# Recognition of a Janthinobacterium secreted protein by a nanobody

The target is a secreted protein from Janthinobacterium.

Target sequence: MKLAALLLSTACLSAQAQAQVQPPIVLDGQYSARTDEMSLQIIGERVCFVPDKAQWSRLPRPAATHAVWFCFSNDGEARRLLRVPARQADNCGWQARARIVIDTYQAYVEQGDGNDMARLASVVKVAQPNAIACE

Starting nanobody, numbered sequentially along the chain: QLQLVESGGGLVQPGGSLRLSCEASGFIFDDYDDYWYRQAPGKQRELVAFIFFYDVALYADSVKGRFTISRDNAKNTVYLQMNSLRPEDTAIYYCAKLIFSDKTSTRYWGKGTPVTVSS

Structure prediction before any mutation:
């Protein structure tokens, strides 16, 4: 690993450093995978997570006047890793407590109805899911 | 046995405001969601606002920017602040609470409070 690295000029090293992923963050909290009509309209069919309140300050975002929560940018893998049950007609989704590791966080800082996003890197543990009763 | 009682409904002119309250009495778990629904005559009941997780509030598009849902856990009360009211907001408004326990959940309903918006 070598002289080729030295030929990567200062500019190249700066560009590579700017592309580095944030350090992993371990969070305790609750995931939710809702399938009621209003959730589908607003969030879409995504798994989202709210960290325990004591951990909100650990996330790289400006202070907010409302709860800190985010949805997973890698939704398909997140469903697999969290063992989210398949959609069923007799309930409106699933939620459970989990300890997770995320490695990328994108805060939504514009005005409007956007939400934060994060990449799920791994799951330390996940509780048995609770079915969300429909209306 | 959990009971939910709405209050604060009534008659108001267009552009006016009302604040609905939903007071819970009985045993409450800490893991629950709060909802406001409405049902106009001859129409299906529709969800207008709810709080999930801690205090994540979501709103139907028809009320977004005009209605605000909030909780006061010390009083076991959920509120719906309704501003800039329109005649199409006329409905019976119901609160509901979804209580989670073990692998199940149970939805409890209030009896409703009528809101009429007319000039």
């Amino acid at each position: 690993m070598k002289l080729a690295a030295l030929l990567l000029s200062t500019a190249c090293l700066s560009a590579q450093a700017q592309a580095q992923v944030q350090p992993p963050i371990v969070l305790d909290g609750q995931y939710s995978a809702r399938t009621d009509e209003m959730s589908l309209q607003i969030i879409g069919e995504r798994v989202c997570f709210v960290p325990d309140k004591a951990q909100w300050s650990r996330l790289p975002r400006p202070a907010a006047t409302h709860a800190v929560w985010f949805c997973f940018s890698n939704d398909g893998e997140a469903r697999r890793l969290l063992r989210v049950p398949a959609r069923q007609a007799d309930n409106c989704g699933w939620q459970a407590r989990a300890r997770i590791v995320i490695d990328t966080y994108q805060a939504y800082v514009e005005q409007g109805d956007g939400n934060d996003m994060a990449r799920l890197a791994s799951v330390v543990k996940v509780a048995q899911p609770n079915a969300i009763a429909c209306e | 046995q959990l009971q939910l009682v709405e209050s604060g409904g009534g008659l108001v002119q267009p552009g006016g405001s009302l604040r609905l309250s939903c007071e819970a009495s009985g045993f409450i778990f800490d893991d629950y969601d709060d909802y406001w629904y409405r049902q106009a005559p001859g129409k299906q009941r529709e969800l207008v606002a709810f709080i999930f997780f801690y205090d994540v509030a979501l709103y139907a598009d028809s009320v977004k920017g005009r209605f605000t849902i909030s909780r006061d856990n010390a009083k076991n009360t959920v509120y719906l602040q309704m501003n800039s009211l329109r005649p199409e907001d006329t409905a019976i408004y119901y609160c509901a609470k979804l209580i989670f326990s073990d692998k199940t959940s149970t939805r409890y309903w209030g009896k409703g409070t009528p809101v009429t918006v007319s000039s």

The structures described here, and every conclusion about binding, come from computational prediction rather than measurement.

## CDR3 and CDR1

The first mutant combines Phe100Tyr and Ser105Ala in CDR3, and is predicted to be severely damaging. In the starting design, Phe100 rests against target Gln95 and Ile132, and Ser105 hydrogen-bonds to the backbone of target Ala131 and Ala133. The mutant cannot be placed reliably on the target. Either the hydroxyl added to the ring or the one taken from the serine could be responsible. The starting design remains the template, the best design so far and the basis for the next mutant.

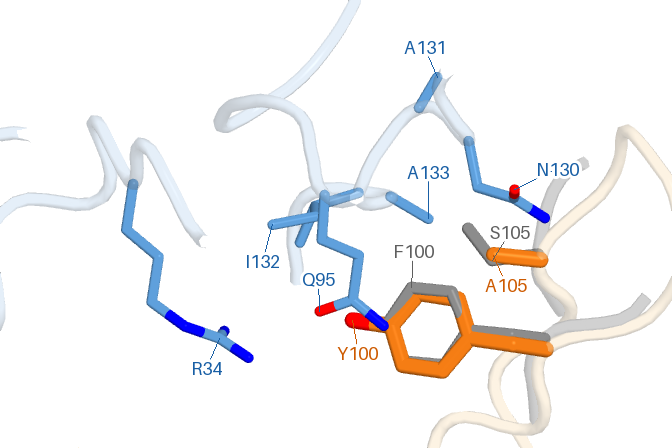
Phe100Tyr and Ser105Ala are laid onto the earlier pose near target Gln95 and Ala131 to Ala133, with old side chains gray, new ones orange and target residues blue. In every panel, a dashed line is a polar contact in that particular model; the text counts only contacts that most of the models share.

Asp31Asn in CDR1 and Lys103Gly in CDR3 are together predicted to improve binding, and both enter the template. Lys103 lay against target Gln128, whereas Gly103 uses its backbone to hydrogen-bond with target Asn130 and the backbone of Ala131. Residue 31 stays peripheral, and binder Asp61 loses a hydrogen bond to target Gln41. Glycine's flexibility may help the loop pair with the target strand, although neither mutation is tested alone.

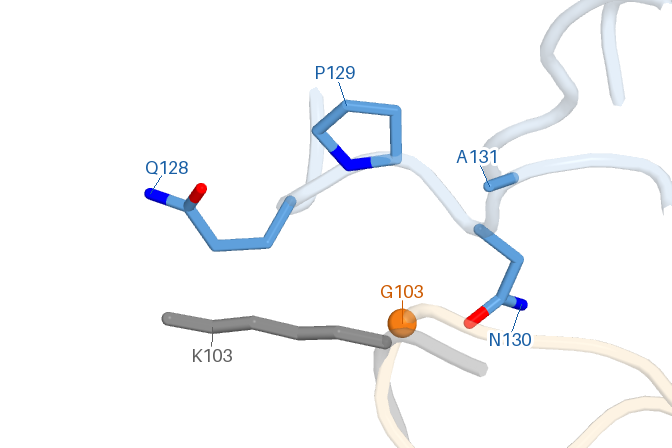
Lys103Gly is shown beside target Gln128 to Ala131.

Ser105Asn is predicted to impair binding sharply and is discarded. The serine hydrogen-bonds to the target backbone at Ala131 and Ala133, but with asparagine no dependable binding mode emerges. An amide can also form hydrogen bonds, so the difficulty probably lies in its size or geometry.

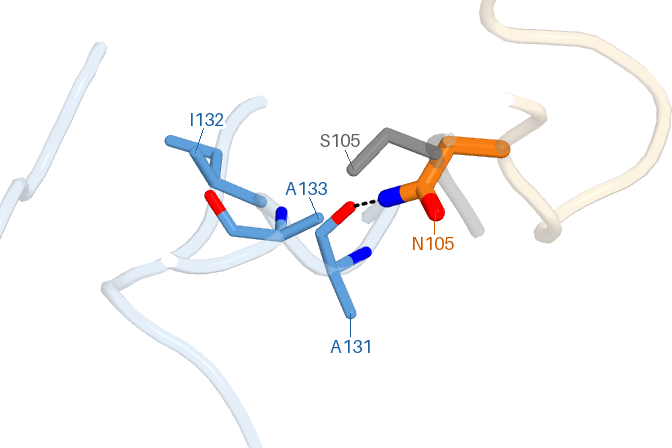
Ser105Asn is shown with target Ala131, Ile132 and Ala133.

In CDR1, Asp33Glu is predicted to boost binding greatly, and it joins the template. Both acids form a salt bridge with Arg34 on a target strand, and binder Phe52 now gains a contact with target Val50. Glutamate's extra methylene may let the charges meet while neighbouring residues settle more comfortably.

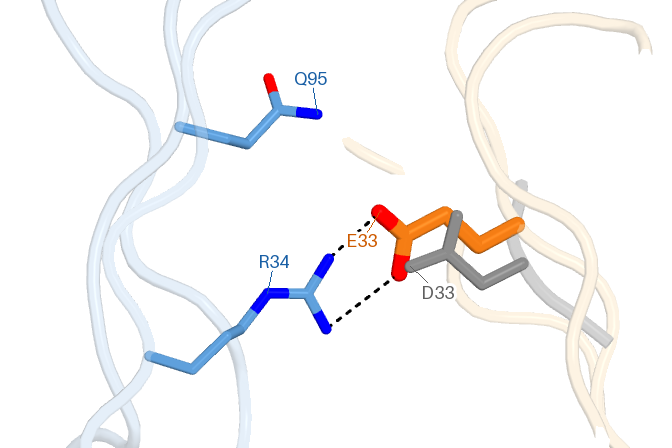
Asp33Glu is shown with target Arg34 and Gln95.

## CDR2 and the hydrophobic patch

Leu58Tyr in CDR2 is predicted to be tolerated, with no real gain, so the template keeps leucine. Leu58 touches target Trp69 and the helical Ile42 and Ile43, of which tyrosine retains only Ile42. Binder Phe52 and Phe53 change partners, with Phe52 picking up target Ile43, which may compensate.

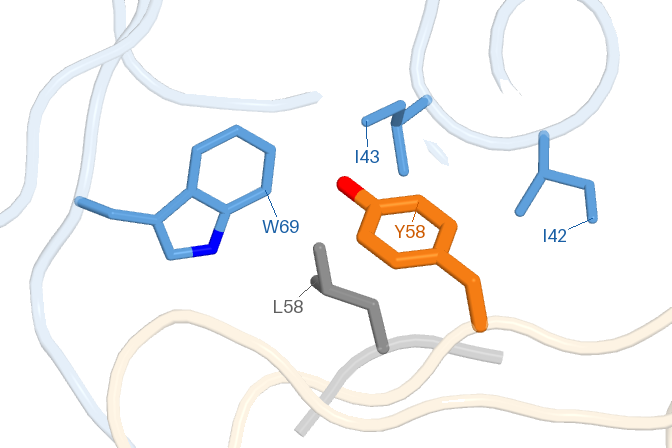
Leu58Tyr is shown with target Ile42, Ile43 and Trp69.

Pairing Phe52Arg with Leu58Ile is predicted to be highly damaging, and neither is kept. Phe52 lay against target Val50. The arginine instead hydrogen-bonds to target Ser32 and brings its positive charge close to target Arg34, while Ile58 holds only target Ile42. Charge repulsion and reduced hydrophobic packing are both plausible causes.

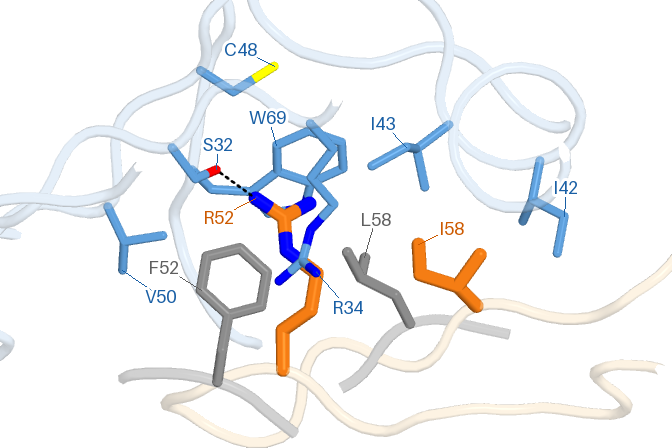
Phe52Arg and Leu58Ile are shown among target Ser32, Arg34, Ile42, Ile43, Val50 and Trp69.

## Beside target Ala131

The CDR3 mutations Thr104Ser and Ser105Thr are predicted to diminish binding, leaving the template unchanged. Residue 104, previously marginal, gains a hydrogen bond from its backbone to target Asn130. Thr105 presses against target Ala131 and keeps the bond to its backbone, but loses the one to Ala133. Packing around CDR2 also shifts. The added methyl group at 105 may hinder placement of the hydroxyl, though this pair cannot establish that.

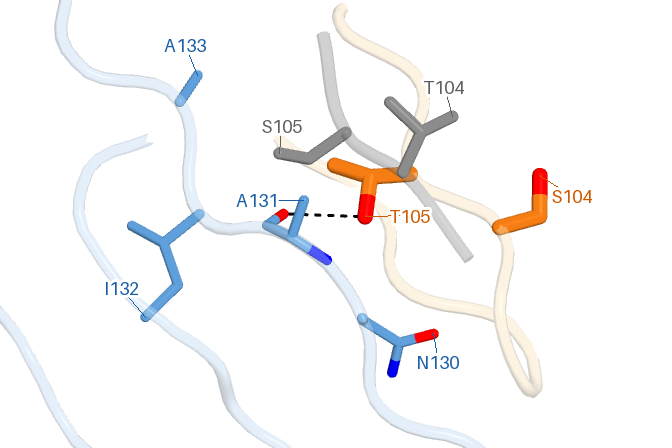
Thr104Ser and Ser105Thr are shown along target Asn130 to Ala133.

Tyr59Asp in CDR2 with Thr104Gly in CDR3 is predicted to be neutral and is not adopted. Before and after, residue 59 only grazes target Ile42, and residue 104 only grazes target Asn130 and Ala131. Such light contact may explain the tolerance. Binder Lys64 loses its salt bridge to target Asp113 without evident net cost.

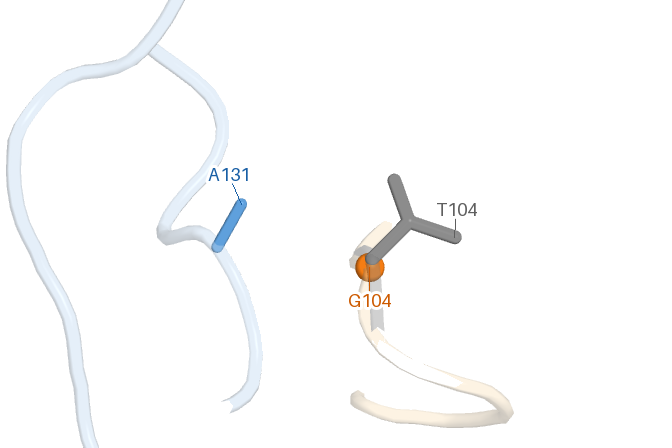
Thr104Gly is shown next to target Ala131.

## The phenylalanines of CDR2 and CDR3

On its own, Phe52Thr is predicted to impair binding severely, so phenylalanine stays. Its ring contacts target Val50 in the template, whereas the mutant has no convincing docked position. A small polar side chain probably cannot supply the hydrophobic surface needed here.

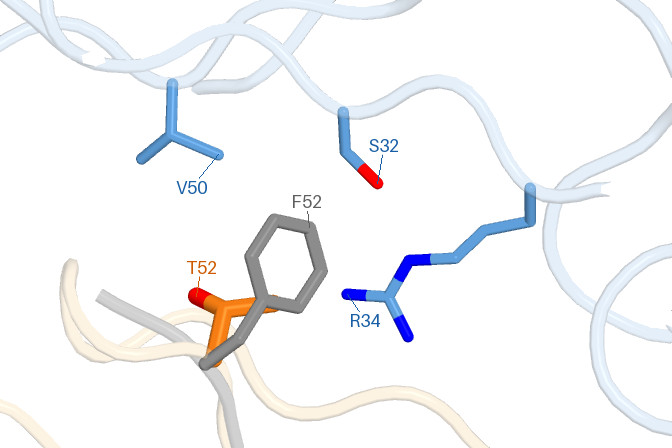
Phe52Thr is laid onto the earlier pose near target Ser32, Arg34 and Val50.

A mutant carrying Phe100Leu and Gly103Asn is predicted to be very damaging and is set aside. In the template, Phe100 covers target Gln95, Asn130 and Ile132, and Gly103 bonds to the same target strand at Asn130 and Ala131. The mutant yields no trustworthy complex, and the loss of the ring cannot be separated from the loss of glycine's flexibility.

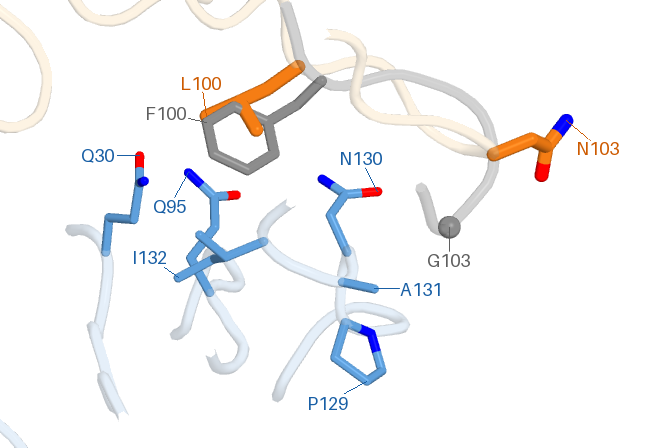
Phe100Leu and Gly103Asn are laid onto the earlier pose near target Gln95 and Pro129 to Ile132.

## The target's C-terminal strand and the CDR2 tip

Asp55Glu in CDR2 and Gly103Ser in CDR3 are jointly predicted to diminish binding and are not carried forward. Glu55 turns a glancing contact into a salt bridge with target Lys53, and Ser103 preserves glycine's backbone hydrogen bonds. Binder Val56 loses target Val50, but other packing is gained. The contacts do not explain this result.

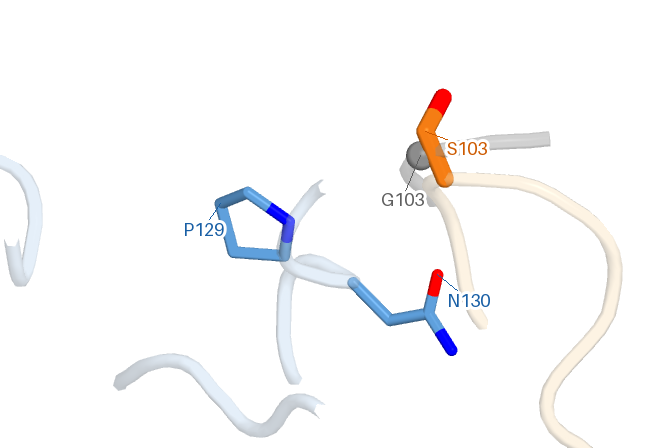
Gly103Ser is shown beside target Pro129 and Asn130.

With Ser105Leu, binding is predicted to be greatly impaired, and the template retains serine. Leucine has no hydroxyl to offer the target backbone at Ala131 and Ala133, and the mutant finds no reliable position. As with asparagine, the side chain may also be too large for this site.

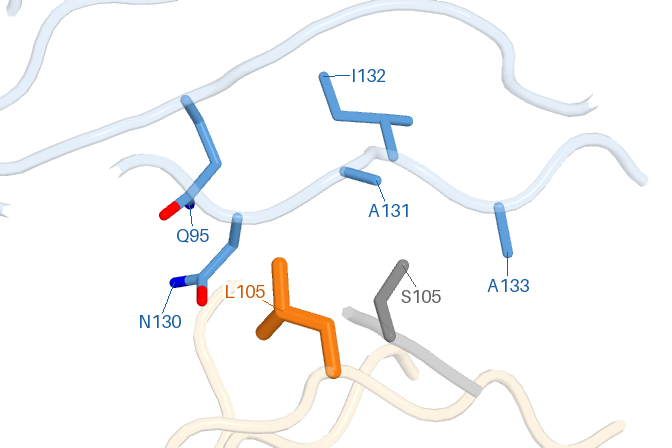
Ser105Leu is laid onto the earlier pose near target Gln95 and Asn130 to Ala133.

Ser101Gly and Asp102His, neighbours in CDR3, are predicted to be advantageous, and this mutant becomes the template. Both positions merely brush target Asn130 before and after, while binder Phe52 gains a contact with target Trp69. The local contacts offer no clear explanation, although added loop flexibility or removal of a negative charge might contribute.

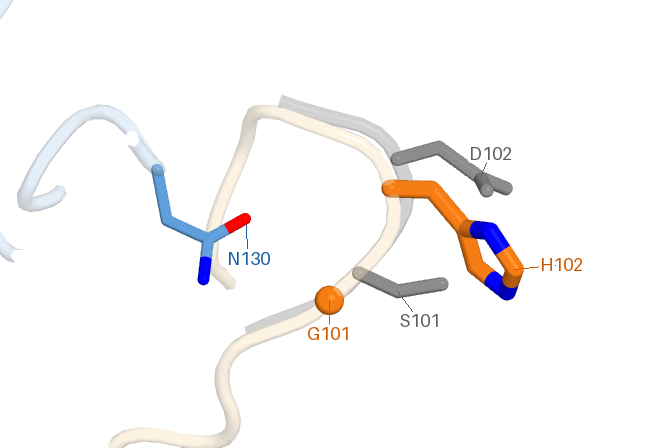
Ser101Gly and Asp102His are shown near target Asn130.

Combining Val56Tyr in CDR2 with Gly103Tyr in CDR3 is predicted to diminish binding steeply, so both are dropped. Tyr56 keeps target Trp69 but exchanges target Val50 and Ala67 for His66. Tyr103 reaches target Gln128 and still bonds to Asn130, yet loses the backbone pairing with Ala131. Hydrogen bonds from binder Asn31 to target Gln95 and from binder Tyr35 to target Arg34 also disappear, suggesting that one or both bulky rings displace the nanobody.

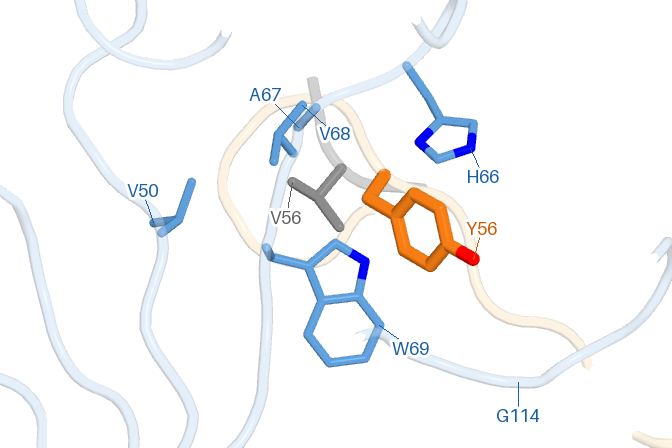
Val56Tyr is shown with target Val50, His66, Ala67 and Trp69.

Phe53Gly and Tyr54Asp in CDR2 are predicted to be strongly damaging and are not retained. In the template, Phe53 lies against target Gln30 and Val50, and Tyr54 against the target's helical Lys53 and Trp56. Without the two rings, no credible complex is modelled. Lost aromatic packing is a likely cause, but each position's share is unknown.

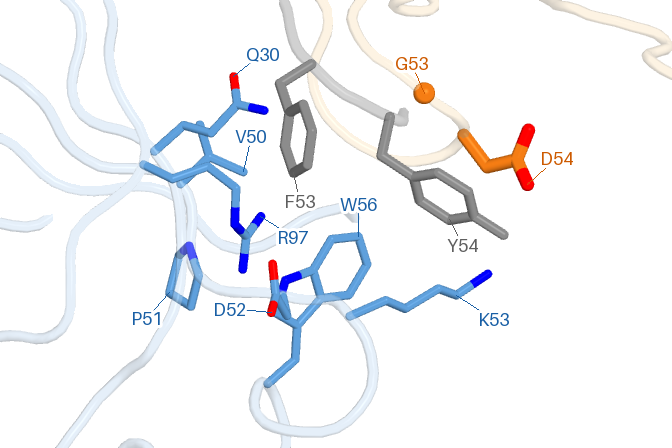
Phe53Gly and Tyr54Asp are laid onto the earlier pose near target Gln30, Val50, Lys53 and Trp56.

## The whole interface

The best design carries Asp31Asn, Asp33Glu, Ser101Gly, Asp102His and Lys103Gly, which together are predicted to improve binding greatly over the start.

Final sequence: QLQLVESGGGLVQPGGSLRLSCEASGFIFDNYEDYWYRQAPGKQRELVAFIFFYDVALYADSVKGRFTISRDNAKNTVYLQMNSLRPEDTAIYYCAKLIFGHGTSTRYWGKGTPVTVSS

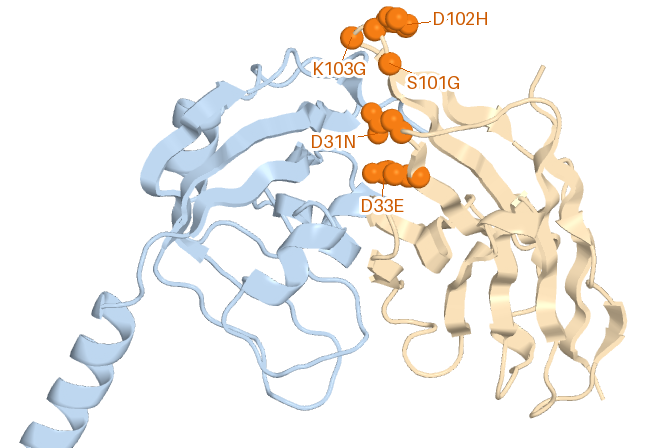
The final complex is shown with the target pale blue, the binder pale orange and the side chains that differ from the start as orange spheres.

The predictions favor a binder that meets target Arg34 with glutamate at position 33, the only gain traced to a single mutation. They also favor a hydrophobic CDR2 across target Ile42, Ile43, Val50, Trp56 and Trp69, with aromatic rings at 52 to 54, a compact valine at 56, and leucine or tyrosine at 58. Along the target's C-terminal strand, the preferred CDR3 has a small serine at 105 to bond with the backbone. It also has Phe100, Gly101, His102 and Gly103, though the evidence for these, as for 53, 54 and 56, comes from paired mutations.

The predictions argue against enlarging binder residue 105, replacing Gly103, stripping away the aromatic rings, or placing a positive charge beside target Arg34. Binder positions 59 and 104, which scarcely contact the target, appear to leave more room for variation.